# Shaping a nanobody against an ABM domain

The target is an ABM domain-containing protein from Thermofilaceae: MYAKTFRYRVEPEKLGEVISLVREMDTRMLSYNVAFRKYTLVRENMGEVEFLEVYLFDGWEDWRKLMEHTRGDEKLEHAWREFESVVKGVFSEDDWEVVGYF

The starting binder is a 126-residue nanobody: DVQLVESGGGLVQAGGSLRVSCAASGRTSSINSMGWFRQAPGKEREFVAAISLRLGSTYYADSVKGRFTISRDSAKNTVYLQMNSLKPEDTAVYYCAATERVWPFLSDEADDYDYWGQGTQVTVSS

Numbering is sequential along each chain, with no antibody scheme applied. Every structure and binding effect here is computed, and none is measured.

The site spans helices, strands and loops. At the start, the binder's CDR3 lies against the target's Phe6, Trp63, Met67 and Trp80, with charged Arg71, Glu77 and Arg81 alongside. CDR2 meets the target's Glu84, Phe91 and Asp95. Each trial is compared with the template, meaning the leading design at that point.

## The polar rim

If p.Thr99Arg is introduced into the binder, binding is predicted to weaken sharply. Thr99, in CDR3, has no stable contact with the target, yet with arginine there the model cannot place the binder reliably. The contacts do not explain why.

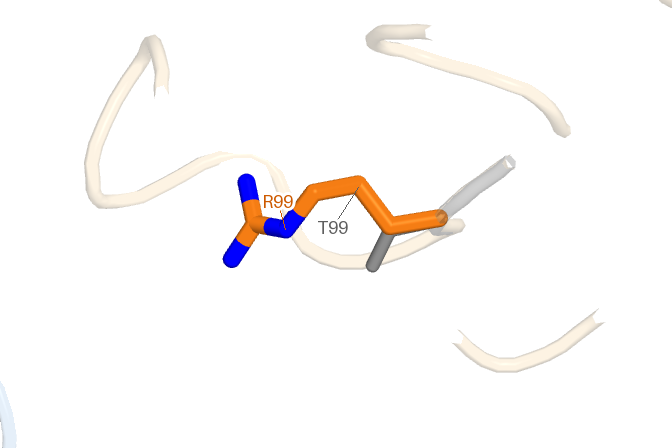
p.Thr99Arg overlaid on the template's pose, with the old side chain gray, the new one orange and no target residue (blue in these close-ups) near enough to draw. Each close-up shows one of several predicted models, with close polar atoms joined by dashes; the text counts only contacts that most of the models share.

In the event of p.Asn32Asp + p.Arg54Asp, modelled affinity decreases. In the template, CDR1's Asn32 grazes the target's Arg81, while CDR2's Arg54 sits near that like charge and rests against the target's Glu84. Two acids might seem to suit Arg81, but no dependable pose emerges. Aspartate at 54 may be repelled by Glu84, though the swaps are not tested apart.

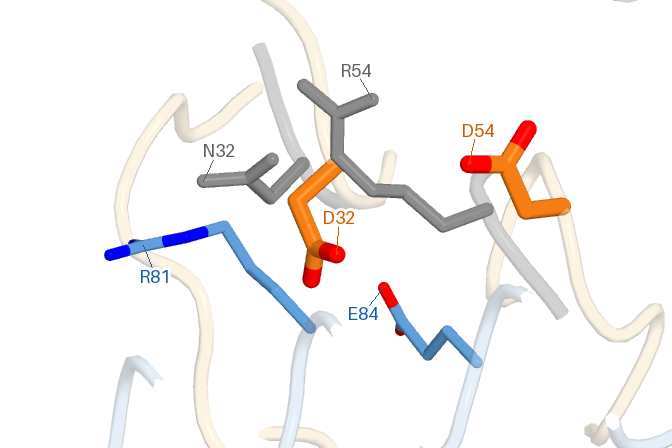
p.Asn32Asp + p.Arg54Asp beside the target's Arg81 and Glu84.

## The aromatic patch and neighboring strand

What p.Phe105Tyr + p.Leu106Phe does to predicted binding is weaken it greatly. CDR3's Phe105 nestles among the target's Phe6, Trp63, Met67 and Trp80, and Leu106 makes a backbone hydrogen bond to the target's Glu93. The variant has no convincing pose. A hydroxyl may be unwelcome in that oily patch, or the extra ring at 106 may crowd the loop.

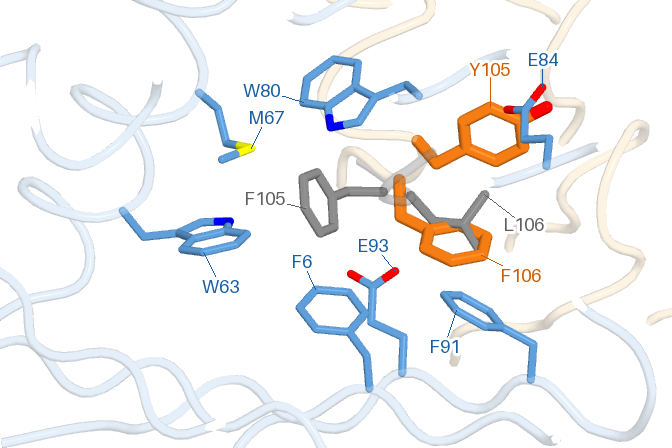
p.Phe105Tyr + p.Leu106Phe overlaid on the template's pose, near the target's Phe6, Trp63, Met67, Trp80 and Glu93.

The p.Ser57Ile + p.Val102Ala + p.Pro104Val mutation severely compromises computed affinity. The binder's Ser57 leans on the target's Phe91, Val102 on Glu77 and Arg81, and Pro104 on Trp80. With all three replaced, placement becomes uncertain. Added bulk in CDR2, a smaller side chain at 102 and the loss of proline's rigidity could each contribute.

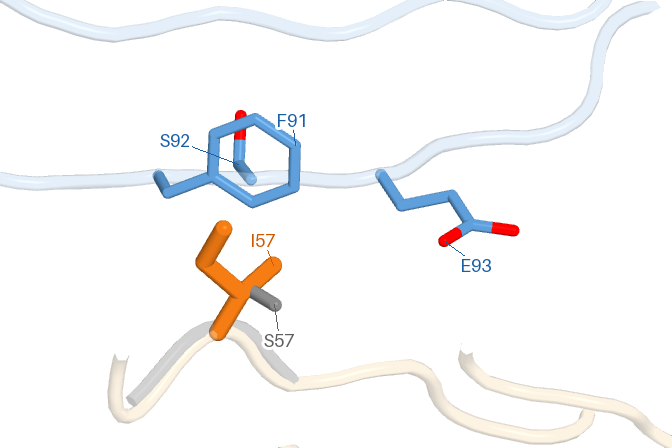
p.Ser57Ile overlaid on the template's pose, by the target's Phe91, Ser92 and Glu93.

With mutant p.Ser57Asn + p.Tyr59Asn + p.Leu106Lys, predicted binding is heavily diminished. Besides altering the binder's contact points with the target's Phe91 and Glu93, this removes CDR2's Tyr59, which lies against the target's Asp95 and hydrogen-bonds to it. Asparagine may be too short to do the same, but without a trustworthy pose that remains a guess.

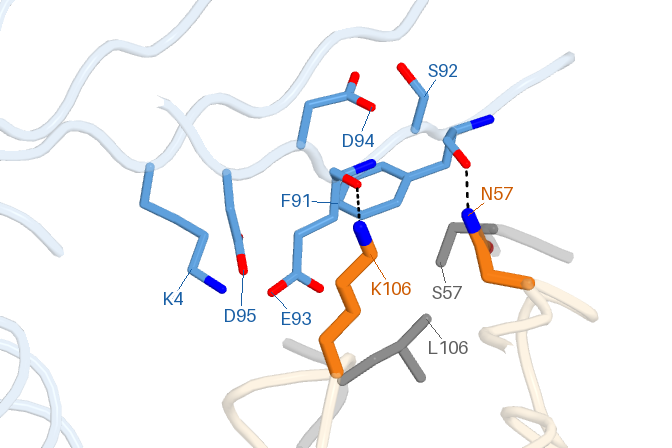
p.Ser57Asn and p.Leu106Lys near the target's Lys4, Phe91, Glu93 and Asp95.

If p.Gly56Asp + p.Ser57Gly + p.Trp103Ser is introduced, binding is expected to improve. CDR3's Trp103 lay against the target's Met67 and Trp80, whereas serine makes a backbone hydrogen bond to Trp80. In CDR2, Asp56 brushes the target's Val90 and Phe91, which Gly56 did not steadily reach, and Gly57 keeps only a light touch on Phe91.

Elsewhere, the binder's Leu55 reaches the target's Phe83, Thr58 pairs backbones with Glu93, and Tyr59 hydrogen-bonds to Lys4. Shedding bulk may let the loops settle closer, though no single swap can take the credit. This design becomes the template.

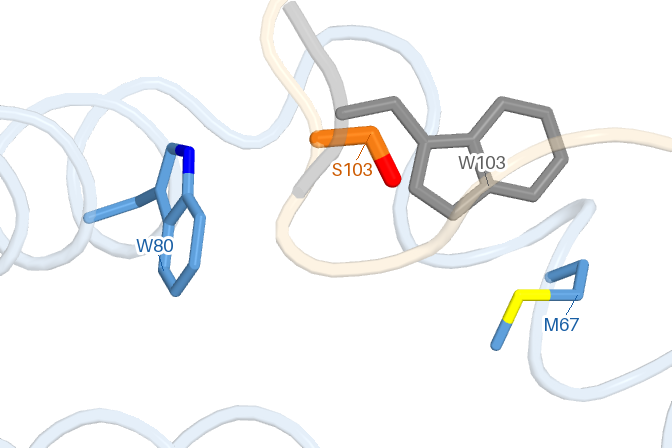
p.Trp103Ser next to the target's Met67 and Trp80.

## CDR2 and its surroundings

In the event of p.Asp56Met, predicted affinity falls. The binder's Asp56 skims the target's Val90 and Phe91, while methionine skims only Val90. A longer, greasier side chain adds no packing, which suggests that a short polar one suits this turn better.

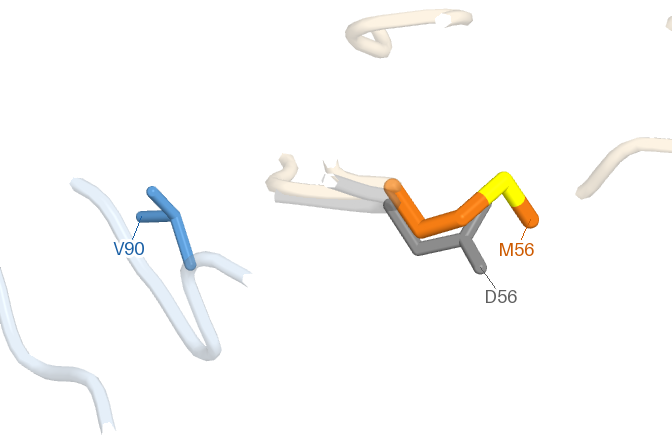
p.Asp56Met beside the target's Val90.

What p.Asn32Trp + p.Leu106Lys does to modelled binding is weaken it drastically. In this template, the binder's Asn32 hydrogen-bonds to the target's Arg81, a role tryptophan is poorly suited to. Leu106 still bonds through its backbone to the target's Glu93. Lysine might complement that acid, but again a design carrying it finds no reliable pose, and again it is not the only swap.

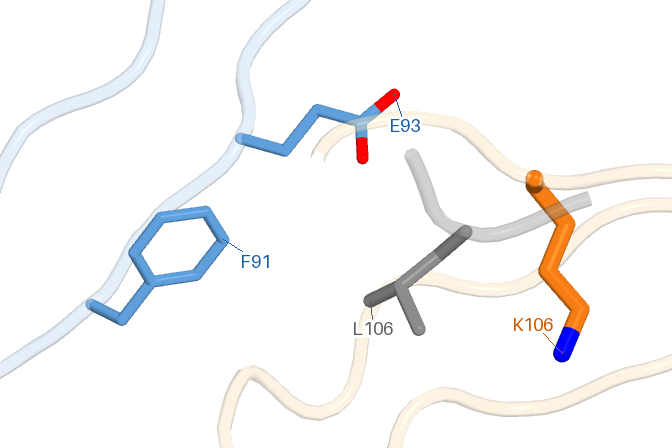
p.Leu106Lys near the target's Phe91 and Glu93.

The p.Ser52Arg + p.Glu109Val mutation boosts predicted affinity. CDR2's Ser52 had no lasting contact, but arginine stretches along the target's Trp80 and Phe91 and forms a salt bridge with Glu93. Its long chain and flat, charged tip suit aromatic rings bordered by an acid. CDR3's Glu109 only grazed the target's Arg64, and valine makes no steady contact.

The binder's Asp56 also gains backbone hydrogen bonds with the target's Gly89 and Phe91. In exchange, Leu55 leaves the target's Phe83, and Thr58 and Leu106 lose their bonds to Glu93. Arg52 is the likelier contributor, though it is not isolated. Both swaps join the template.

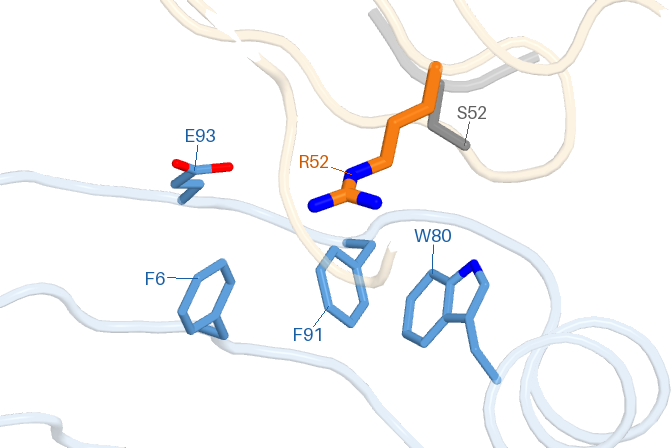
p.Ser52Arg among the target's Phe6, Trp80, Phe91 and Glu93.

With mutant p.Leu55Gln + p.Asp56Asn + p.Arg101Ser, computed binding is greatly diminished. The binder's Leu55 fits against the target's Trp80, Glu84 and Phe91. Glutamine hydrogen-bonds to Glu84 but abandons both rings, and Asn56 loses the backbone pairing with the target's Gly89 and Phe91.

In CDR3, Ser101 removes a like-charge encounter with the target's Arg71, while Ser103 trades its bond to the target's Trp80 for one to Thr70. The new polar contacts apparently cannot make up for loosening CDR2.

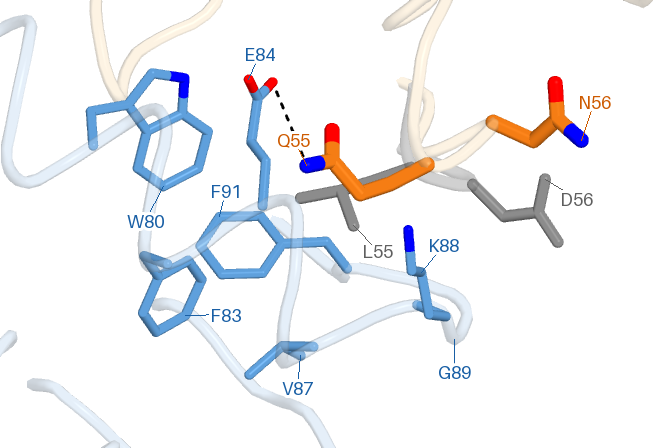
p.Leu55Gln and p.Asp56Asn near the target's Trp80, Glu84, Gly89 and Phe91.

## The flanks of the site

If p.Thr99Arg is introduced into this template, binding is predicted to improve. The binder's Thr99 still has no stable contact, and arginine merely brushes the target's Arg71. The notable change is nearby: the binder's Arg101 leaves Arg71 and forms a salt bridge with the target's Glu77, although Arg52 loses its bridge to Glu93.

The same swap cost the starting design dearly, so its effect depends on context, perhaps on how the intervening swaps have seated CDR3. Arg99 is carried forward.

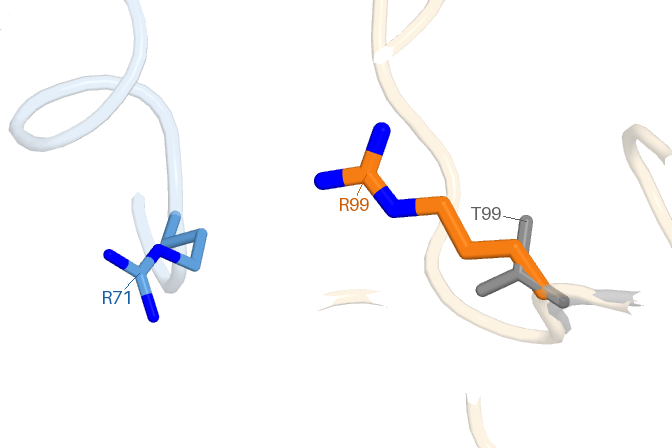
p.Thr99Arg beside the target's Arg71.

In the event of p.Leu55Pro + p.Thr58Asp, modelled affinity drops steeply. The binder's Leu55 now contacts the target's Trp80, Glu84, Lys88 and Phe91, while Thr58 just reaches Glu93. The variant cannot be placed with confidence. Proline could distort the turn and forfeit leucine's packing, and aspartate would bring negative charge toward an acid.

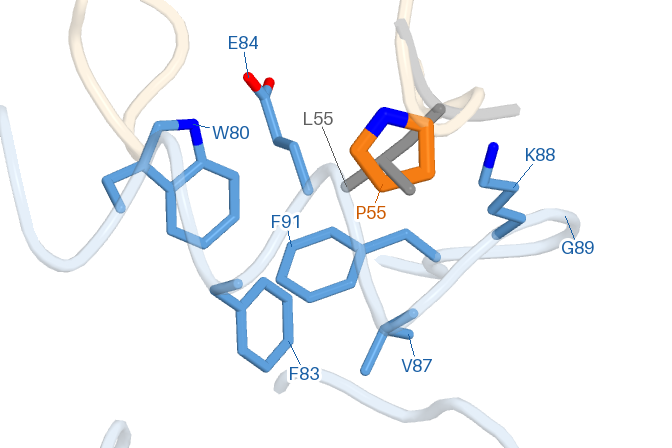
p.Leu55Pro overlaid on the template's pose, among the target's Trp80, Glu84, Lys88 and Phe91.

What p.Thr58Ile + p.Leu106Ile does to predicted binding is weaken it substantially. Both isoleucines keep their predecessors' faint contacts, 58 with the target's Glu93 and 106 with Met67 and Glu93. Farther off, the binder's Arg52 regains its salt bridge, but Asn32 loses its bond to the target's Arg81 and Asp56 its bond to Gly89. A subtle shift in seating may be responsible, since the local contacts explain little.

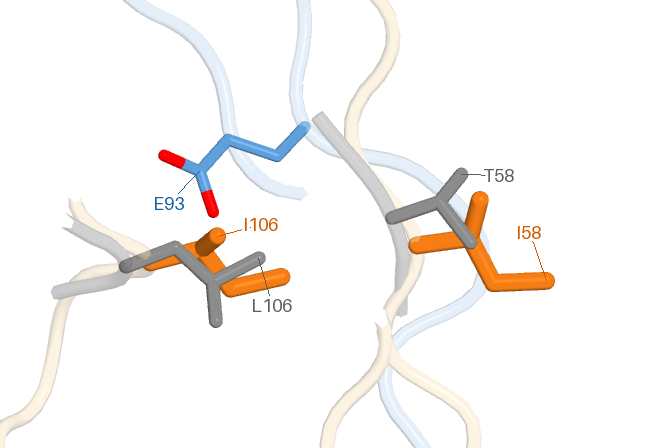
p.Thr58Ile + p.Leu106Ile around the target's Glu93.

## CDR3 against the helices

The p.Ser103Val + p.Pro104Arg mutation badly compromises computed affinity. Valine loses the binder's backbone bond from Ser103 to the target's Trp80, and only skims Glu77 and Trp80. Where Pro104 rested on the target's Leu76 and Trp80, arginine extends to Phe6 and Met25, forms a salt bridge with Glu53 and hydrogen-bonds to the target's Tyr55.

It also approaches the target's positively charged Lys38, and the binder's Asn32 again lets go of Arg81. The added contacts may not repay the cost of burying a charge and giving up proline's shape.

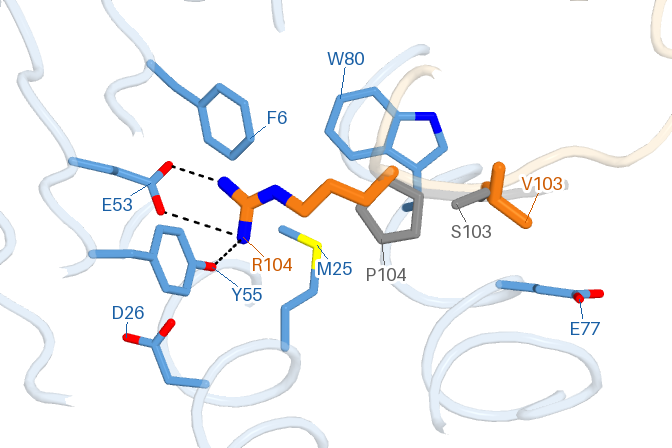
p.Ser103Val + p.Pro104Arg among the target's Phe6, Met25, Glu53, Tyr55 and Trp80.

With mutant p.Pro104Ile, predicted binding is sharply diminished. Isoleucine keeps proline's contacts with the target's Leu76 and Trp80 and adds Met29, so the contacts alone do not account for the loss. Valine and arginine here also appeared in losing designs, consistent with proline holding CDR3 in a useful shape.

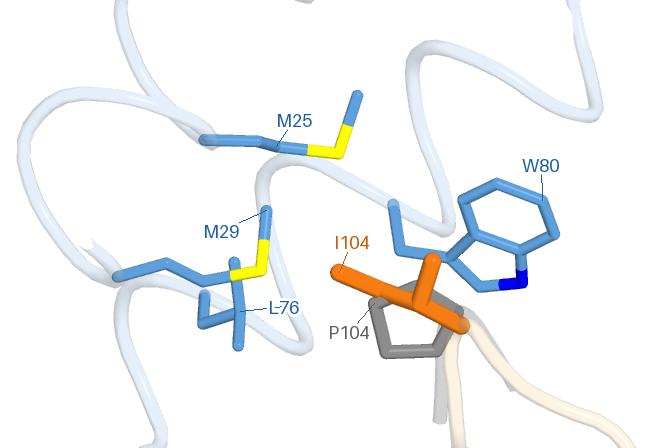
p.Pro104Ile near the target's Met25, Met29, Leu76 and Trp80.

If p.Val102Tyr is introduced, binding is expected to weaken greatly. Tyrosine meets the same target residues as valine: Glu77, Trp80 and Arg81. The binder's Leu55 gains contact with the target's Val87, but Asn32 loses its bond to Arg81 and Arg54 moves away from that arginine. The larger ring may disturb the fit along this helix.

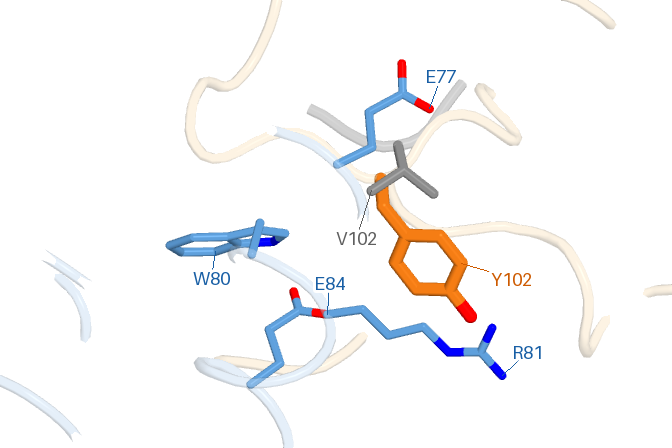
p.Val102Tyr against the target's Glu77, Trp80, Arg81 and Glu84.

In the event of p.Asn32Asp + p.Phe105Arg, modelled affinity plunges. The binder's Phe105 is by now surrounded by the target's Phe6, Met29, Tyr55, Trp63, Met67 and Thr70, and Asn32 bonds to Arg81. The variant yields no credible pose. Charge in that largely nonpolar pocket is a plausible cause, although Asp32 also featured in an earlier loss.

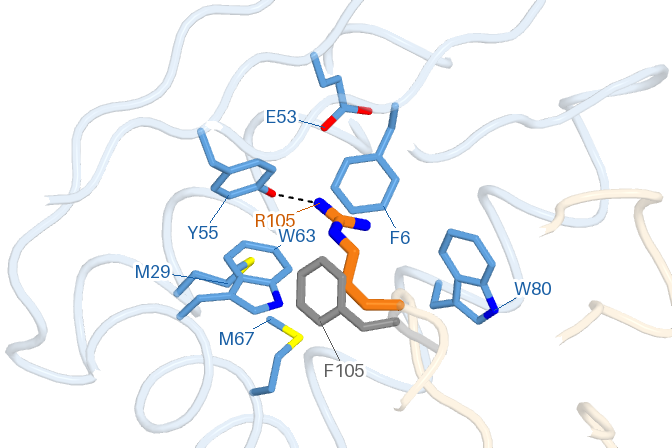
p.Phe105Arg near the target's Phe6, Met29, Tyr55, Trp63 and Met67.

## What this target wants

The best design overall carries p.Ser52Arg + p.Gly56Asp + p.Ser57Gly + p.Thr99Arg + p.Trp103Ser + p.Glu109Val. It is predicted to bind far better than the start, with a confidently modelled interface.

Its sequence is: DVQLVESGGGLVQAGGSLRVSCAASGRTSSINSMGWFRQAPGKEREFVAAIRLRLDGTYYADSVKGRFTISRDSAKNTVYLQMNSLKPEDTAVYYCAARERVSPFLSDVADDYDYWGQGTQVTVSS

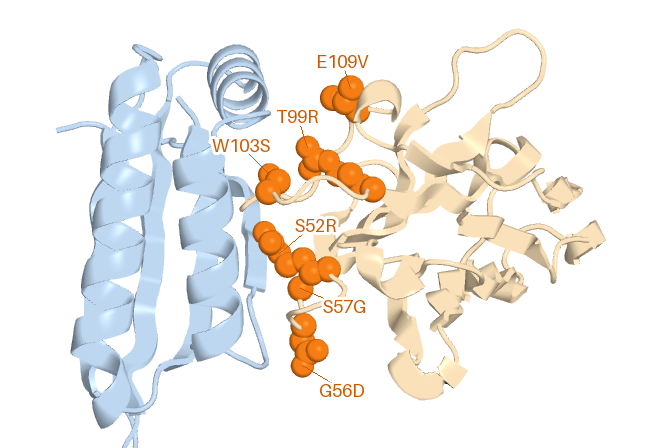
The final complex, with the target pale blue, the binder pale orange and the side chains that differ from the start as orange spheres.

In CDR3, the predictions favor phenylalanine at 105 for the target's aromatic and methionine-lined pocket, and rigid proline at 104 against Leu76 and Trp80. Compact valine at 102 and small serine at 103 complete the fit around the target's Trp80.

In CDR2, they favor long, charged Arg52 and nonpolar Leu55 against the target's Trp80 and Phe91. Short Asp56, followed by glycine, pairs its backbone with the target's Gly89 and Phe91, and Tyr59 reaches Asp95.

Around the rim, the modelled partners are polar: the binder's Asn32 with the target's Arg81, Arg101 with Glu77, and Asp112 with Arg71. Arg99 helps only in the remodelled template.

The predictions discourage bulk at binder positions 56 and 102 and any tested replacement of Pro104. Designs that put polar groups at 105 or replace Leu55 or Leu106 also fare poorly, though always with other swaps present. Above all, they favor keeping both loops seated, since an extra salt bridge or hydrophobic contact often accompanies weaker predicted binding.